The starting design is a 90-residue minibinder that lays its first strand and its helices against the YopX protein of Prevotella sp. tc2-28. The structures and binding effects described here are all computed, and none has been observed experimentally.

Target sequence: MAMGKRTQMNMEWKFRGWDATGNKGWVYGDLVHNQKITKTGLEPRVMVGGYEVVPESVGLWTGRKDSNGKDIFVGDILRDAWDLVNEVIWDDDAAGVYLYYKDIYSTFMDKEYEHMEIIGNNFLNKELLDNE

Starting binder: QRIIFSGKAGPLKKFIVAAAKHGDDEEFAKQYLRTFEKAAQNPEKFETFKKKIKFLDDEYKDLLLELLEEAKEEGVKGVDRLIEALKEVM

The two are predicted to dock like this:
Amino acid sequence: MAMGKRTQMNMEWKFRGWDATGNKGWVYGDLVHNQKITKTGLEPRVMVGGYEVVPESVGLWTGRKDSNGKDIFVGDILRDAWDLVNEVIWDDDAAGVYLYYKDIYSTFMDKEYEHMEIIGNNFLNKELLDNE
Amino acid sequence: QRIIFSGKAGPLKKFIVAAAKHGDDEEFAKQYLRTFEKAAQNPEKFETFKKKIKFLDDEYKDLLLELLEEAKEEGVKGVDRLIEALKEVM
Repeated sequence: MAMGKRTQMNMEWKFRGWDATGNKGWVYGDLVHNQKITKTGLEPRVMVGGYEVVPESVGLWTGRKDSNGKDIFVGDILRDAWDLVNEVIWDDDAAGVYLYYKDIYSTFMDKEYEHMEIIGNNFLNKELLDNE
Repeated sequence: QRIIFSGKAGPLKKFIVAAAKHGDDEEFAKQYLRTFEKAAQNPEKFETFKKKIKFLDDEYKDLLLELLEEAKEEGVKGVDRLIEALKEVM
């Protein structure tokens, strides 16, 4: 057993979110739930990387890359070697990240995502999941 | 209800289960017949197929064989290569 790999987490992780107030598209960084002051009082807001984002667009960085070296986020849609369209999900029951297809789950531990290609995400390309 | 796969053949197991569960959907059936055709004809996909079938349990090997024989009956080109490869590890 290699010392250091199990006794200390050195995590560089981030979130993505879709800029709600400008034309920046995807923004990246720390996820913050705070409030903004408006004429009518305090309103909740979700921020990523210092930008207000559409809450439904927020996705956790998995720390893993697809076959093209692109960073995989929760919410991404990956096509596997057998042409199945998988959604990267957070599964509350397992408290973990899975590849999901029609009630069939795959773990990230086997690294099969390295042989899959990101083809979209559940915010911009939800139609890719409509066959379920 | 919830099916969880892991290991080197996880995606292939997922594909086999999907084909068994959704085989009566005409559009989906055409999709996985074409996937078999690609595996038979594309050298990289064929090598991947040969690697991954070694990690299937006997139950999955039997089910895959049934699916491949059905694909052969439907006229999928080159599927005999896949069947021969599978029988070598059965």

The binder's Ile3 and Phe5 pair backbone to backbone with the target's Asp103, Tyr105 and Thr107, extending its sheet. Leu12, Phe15, Thr35 and Phe49 of the binder gather around the target's Trp82, while Lys14 and Val17 lie against its Ile104. The binder's Arg2, Lys38 and Lys52 form salt bridges with acidic target residues. Each round mutates the best binder so far, the parent sequence, and is judged against it.

With Lys21→Phe, predicted binding stays about where it was. The lysine only grazes the target's Lys102, whereas the ring rests on its Asp103. A carboxylate offers a phenyl ring little, and the binder's hydrogen bonds to the target's Asp83 lapse, which may offset any gain. The parent sequence stands.

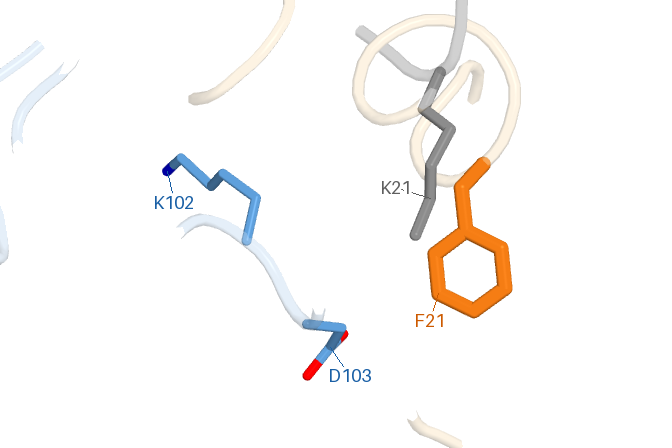
Lys21→Phe beside the target's Lys102 and Asp103, with the old side chain gray, the new one orange and target residues blue. Each close-up shows one of several predicted models, with close polar atoms joined by dashes; only those that persist from model to model count as bonds in the text.

Under Phe15→His and His22→Lys, modelled binding is much worse, and no reliable pose emerges. Phe15 had packed against the target's Trp82 and Leu84, and His22 against its Lys102. A polar ring on a greasy patch could be responsible, as could one lysine facing another. Both mutations are dropped.

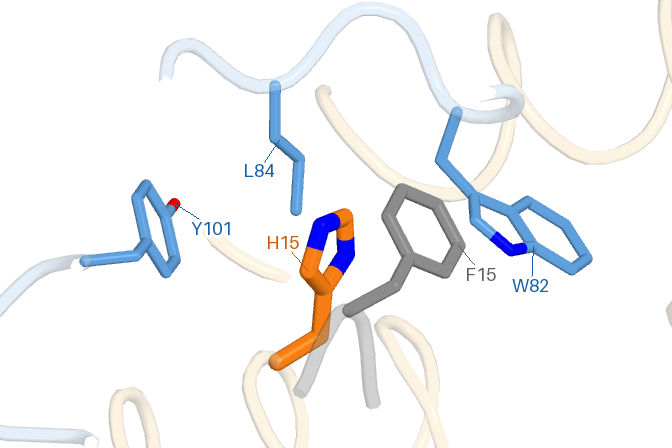
Phe15→His with the target's Trp82, Leu84 and Tyr101.

The Lys38→Phe variant loses a great deal of predicted affinity and is discarded. Lys38 had formed a salt bridge with the target's Asp83, which phenylalanine cannot do. That pairing probably helps seat the second helix, though the new complex is too uncertain to inspect.

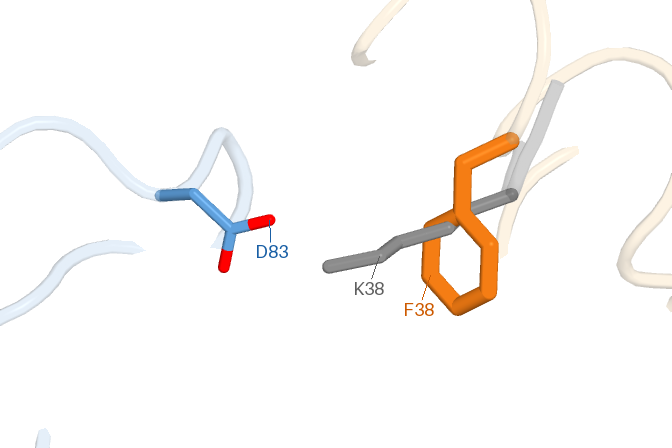
Lys38→Phe with the target's Asp83.

What happens with Ile4→Tyr and Phe5→Leu is that computed binding goes up sharply. Ile4 packed only on the target's Tyr105; the tyrosine also reaches its Tyr98 and hydrogen-bonds to its Asp91. Leu5 preserves the strand pairing and the packing on the target's Ile104. An aromatic ring with a polar tip seems well matched to these neighbors, but the credit belongs to the pair, and both enter the parent sequence.

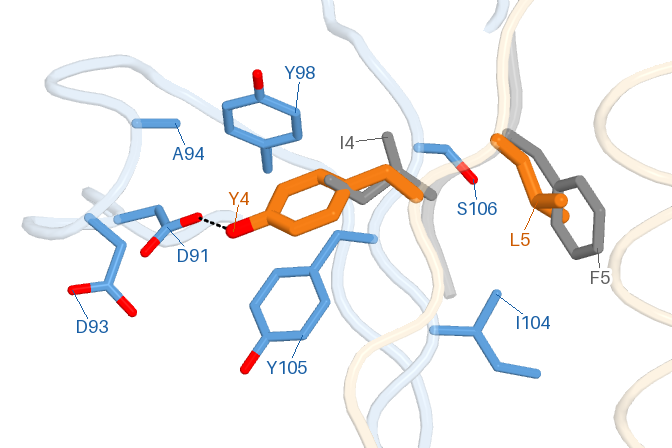
Ile4→Tyr and Phe5→Leu near the target's Asp91, Tyr98, Ile104 and Tyr105.

Now, when it comes to Leu12→Tyr and Thr35→Glu, predicted binding gets much worse. Both positions still touch the target's Trp82, but the binder's Lys14 trades hydrogen bonds to the target's Ser106 and Leu99 backbone for a salt bridge with its Asp80. Extra bulk at 12, or negative charge near the target's Asp83, may disturb the fit. Neither is kept.

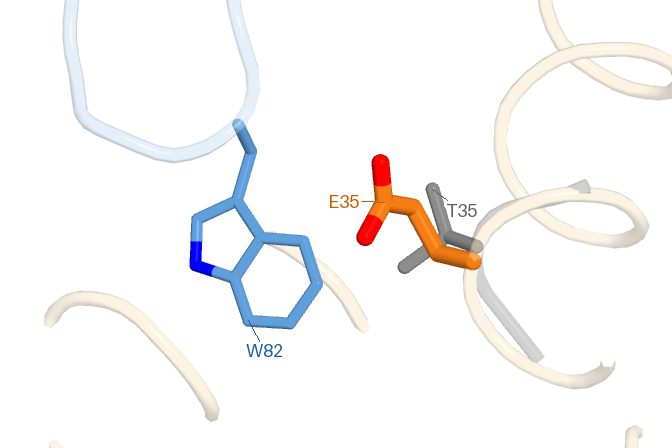
Leu12→Tyr and Thr35→Glu, shown at position 35 by the target's Trp82, with the old binder laid onto the new pose.

Under Tyr4→His and Phe49→Tyr, binding is expected to be far worse, and the binder cannot be placed with confidence. Histidine may be too short to reach the target's Asp91 as Tyr4 did, while the hydroxyl at 49 may intrude on the nonpolar packing around its Trp82. The parent sequence is unchanged.

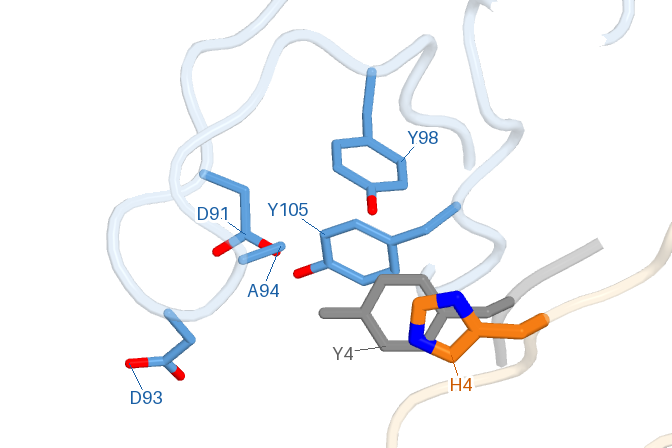
Tyr4→His among the target's Asp91, Tyr98 and Tyr105.

The Lys21→His variant loses predicted affinity and is set aside. The lysine brushed the target's Lys102 and Asp103, and histidine makes no lasting contact. Since phenylalanine was tolerated here, lost charge alone is an unlikely cause, and the contacts offer no clear explanation.

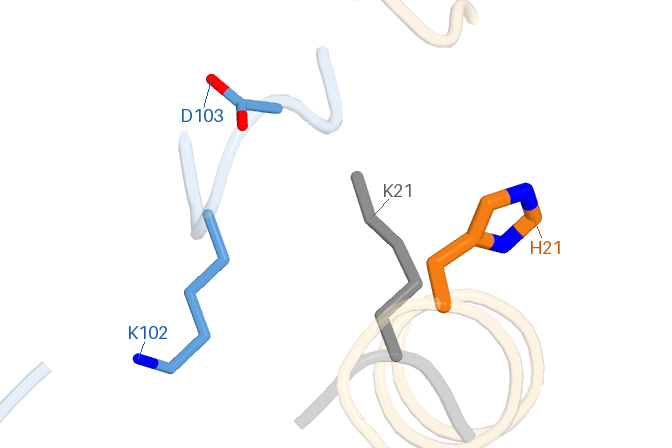
Lys21→His near the target's Lys102 and Asp103.

With Leu5→Asn, modelled binding goes down, so leucine stays. Asparagine retains the strand pairing and the contact with the target's Ile104, and even adds a hydrogen bond to its Ser106. Burying an amide where leucine and phenylalanine both sit comfortably probably costs more than that bond returns.

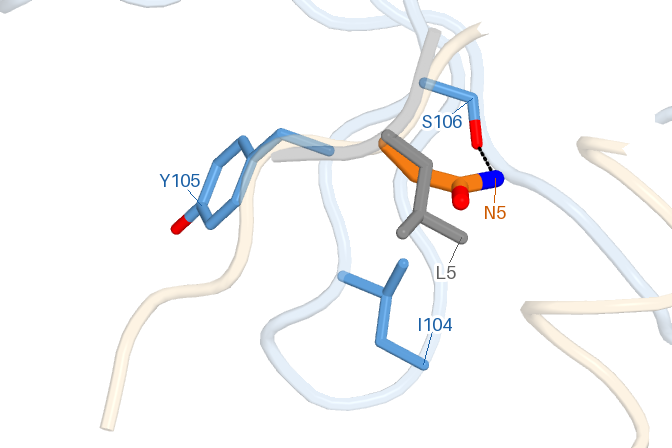
Leu5→Asn against the target's Ile104, Tyr105 and Ser106.

When it comes to His22→Tyr, predicted binding gets better, and the parent sequence takes the tyrosine. Like histidine, it packs on the target's Lys102, and it also hydrogen-bonds to that residue's backbone. Histidine made such a bond in both position 21 variants without a net gain, so the larger ring lying along the lysine may matter too.

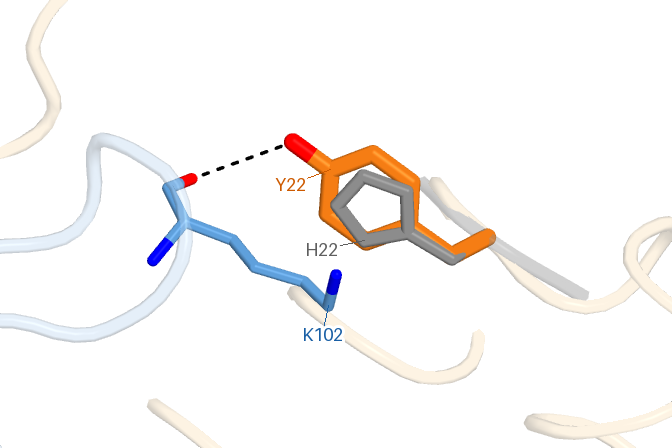
His22→Tyr at the target's Lys102.

Under Gly10→Ser and Thr48→Leu, computed binding is better, and both are carried forward. Glycine had no consistent partner, whereas serine hydrogen-bonds to the target's Asp110. Leucine, like threonine, touches the target's Trp82, but offers the indole more hydrocarbon. Either or both could account for the gain.

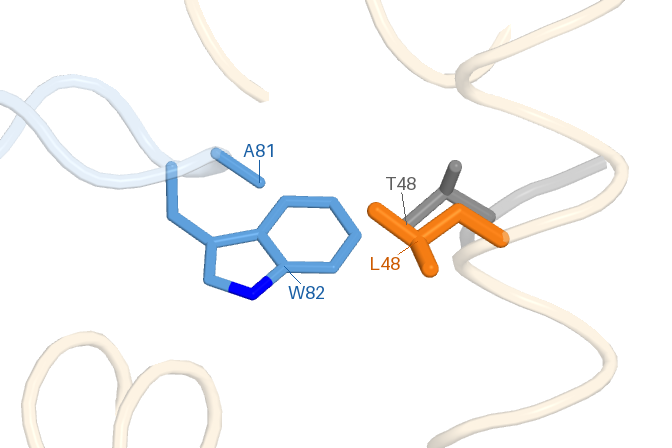
Thr48→Leu beside the target's Ala81 and Trp82.

The Lys8→Pro variant roughly keeps its predicted affinity and is not adopted. Both residues only skim the target's Glu112, so this loop side chain seems to contribute little directly.

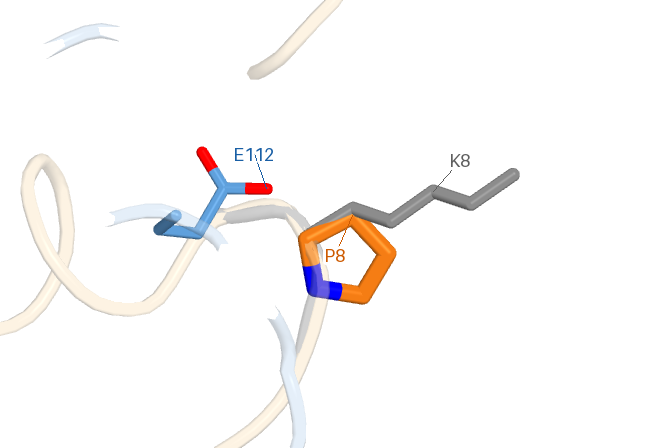
Lys8→Pro near the target's Glu112.

What happens with Pro11→Ser and Glu27→Lys is that expected binding stays put. Proline packed on the target's Asp80, Glu112 and Met116; serine contacts only Glu112, though with hydrogen bonds. Lys27 reaches the backbone of the target's Asn131, where glutamate had no partner. Polar gains may just balance lost packing, and the parent sequence stands.

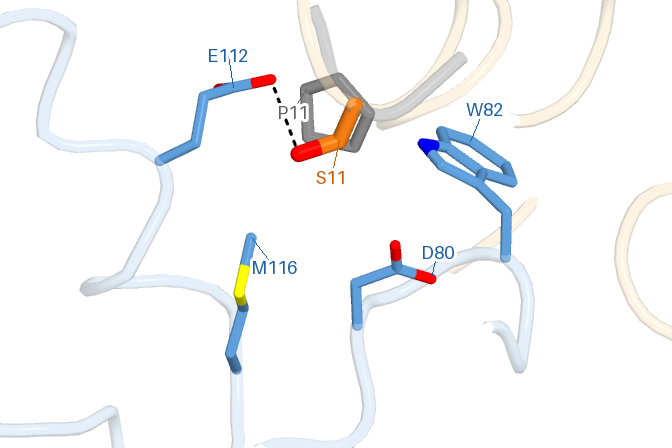
Pro11→Ser among the target's Asp80, Trp82, Glu112 and Met116.

Turning to Lys8→Arg and Phe15→Tyr, modelled binding gets worse, and both are dropped. Arginine remains at the fringe of the target's Glu112, and tyrosine still packs on its Trp82 and Leu84. With the contacts unchanged, a poorly accommodated hydroxyl at 15 is only a suspicion.

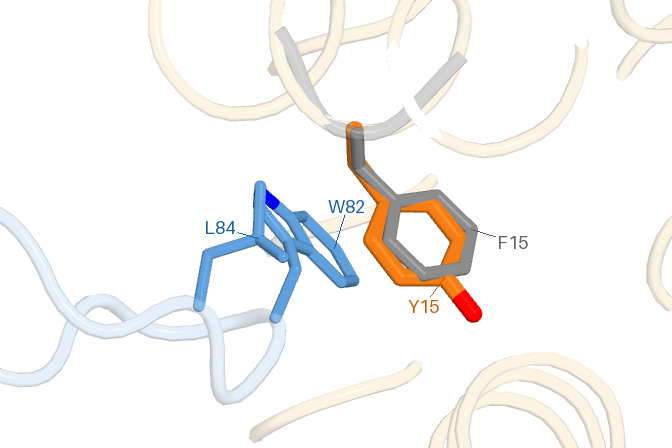
Phe15→Tyr against the target's Trp82 and Leu84.

Under Ile3→Tyr and Thr35→Met, predicted binding is worse, and neither is retained. Tyr3 repeats isoleucine's strand pairing and its packing on the target's Ile104. Met35 still touches the target's Trp82 but cannot reproduce threonine's hydrogen bond to its Asp83. The binder's Gln31 and Phe28 also lose contact, suggesting a loosened second helix.

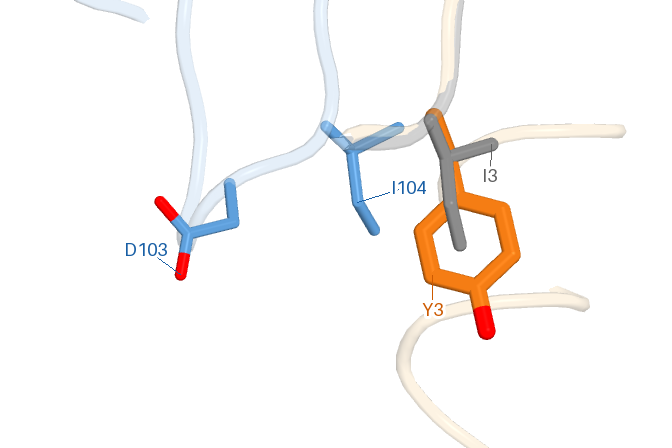
Ile3→Tyr by the target's Asp103 and Ile104.

The variant with Tyr4→Ile and Ser10→Gly loses computed affinity, so the parent sequence holds. Restoring these starting residues removes the hydrogen bonds to the target's Asp91 and Asp110, and isoleucine scarcely reaches its Tyr98 and Tyr105. At least one of the two hydroxyl-bearing side chains evidently helps.

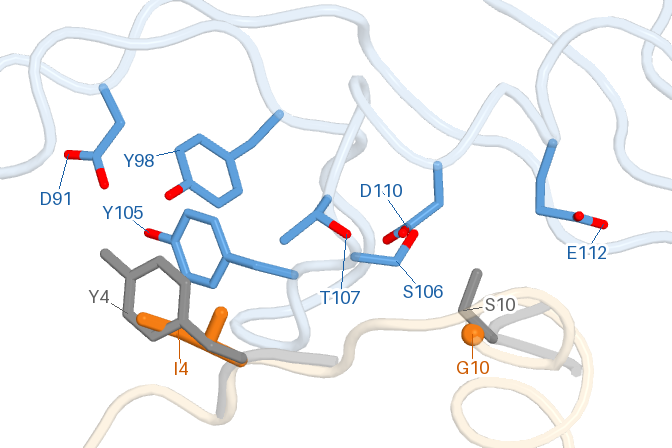
Tyr4→Ile and Ser10→Gly with the target's Asp91, Tyr98, Tyr105 and Asp110.

With Asp24→Gly, predicted binding stays essentially put, and aspartate remains. Neither residue in this binder loop keeps any contact with the target.

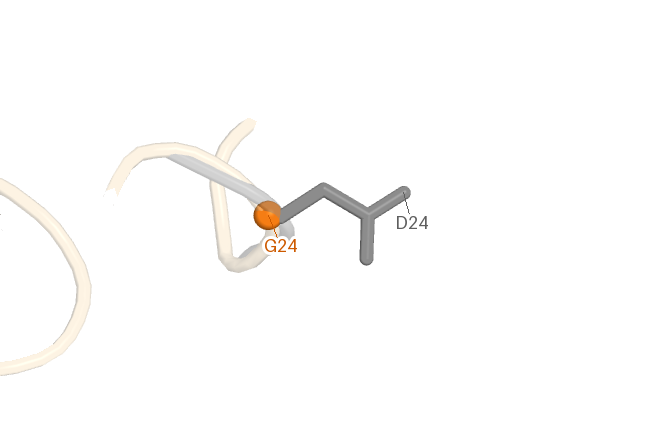
Asp24→Gly, with no target residue close enough to be drawn.

The best design overall carries Ile4→Tyr, Phe5→Leu, Gly10→Ser, His22→Tyr and Thr48→Leu. It is predicted to bind far better than the starting design, with a confidently modelled interface.

Final binder: QRIYLSGKASPLKKFIVAAAKYGDDEEFAKQYLRTFEKAAQNPEKFELFKKKIKFLDDEYKDLLLELLEEAKEEGVKGVDRLIEALKEVM

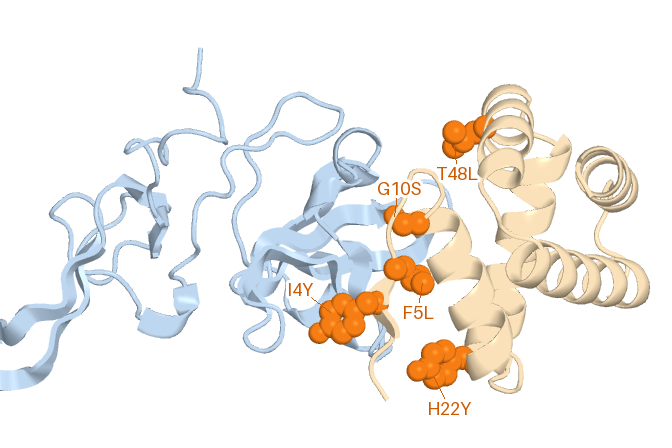
The whole final complex, target pale blue and binder pale orange, with side chains that differ from the start as orange spheres.

For this target, the predictions favor a binder strand paired along its Asp103 to Thr107, with tyrosine at binder position 4 reaching Asp91 and the neighboring target tyrosines, and a nonpolar residue at 5 against Ile104. They favor hydrocarbon around the target's Trp82, supplied by the binder's Leu12, Phe15, Leu48 and Phe49, and tyrosine at 22 along the target's Lys102. The target's acids are best met by hydrogen-bond donors and positive charge: the binder's Arg2 for Asp91 and Asp93, Ser10 for Asp110, and Thr35 and Lys38 for Asp83. The binder's Lys14, which hydrogen-bonds to the target's Asn86, Leu99 and Ser106, also looks worth preserving, while positions 8 and 24 appear more forgiving.

The predictions argue against asparagine at binder position 5, histidine at 21 and giving up the salt bridge at 38. Adding polar groups around the target's Trp82, replacing the binder's Thr35 and shortening its Tyr4 also look risky, although that evidence comes only from paired mutations.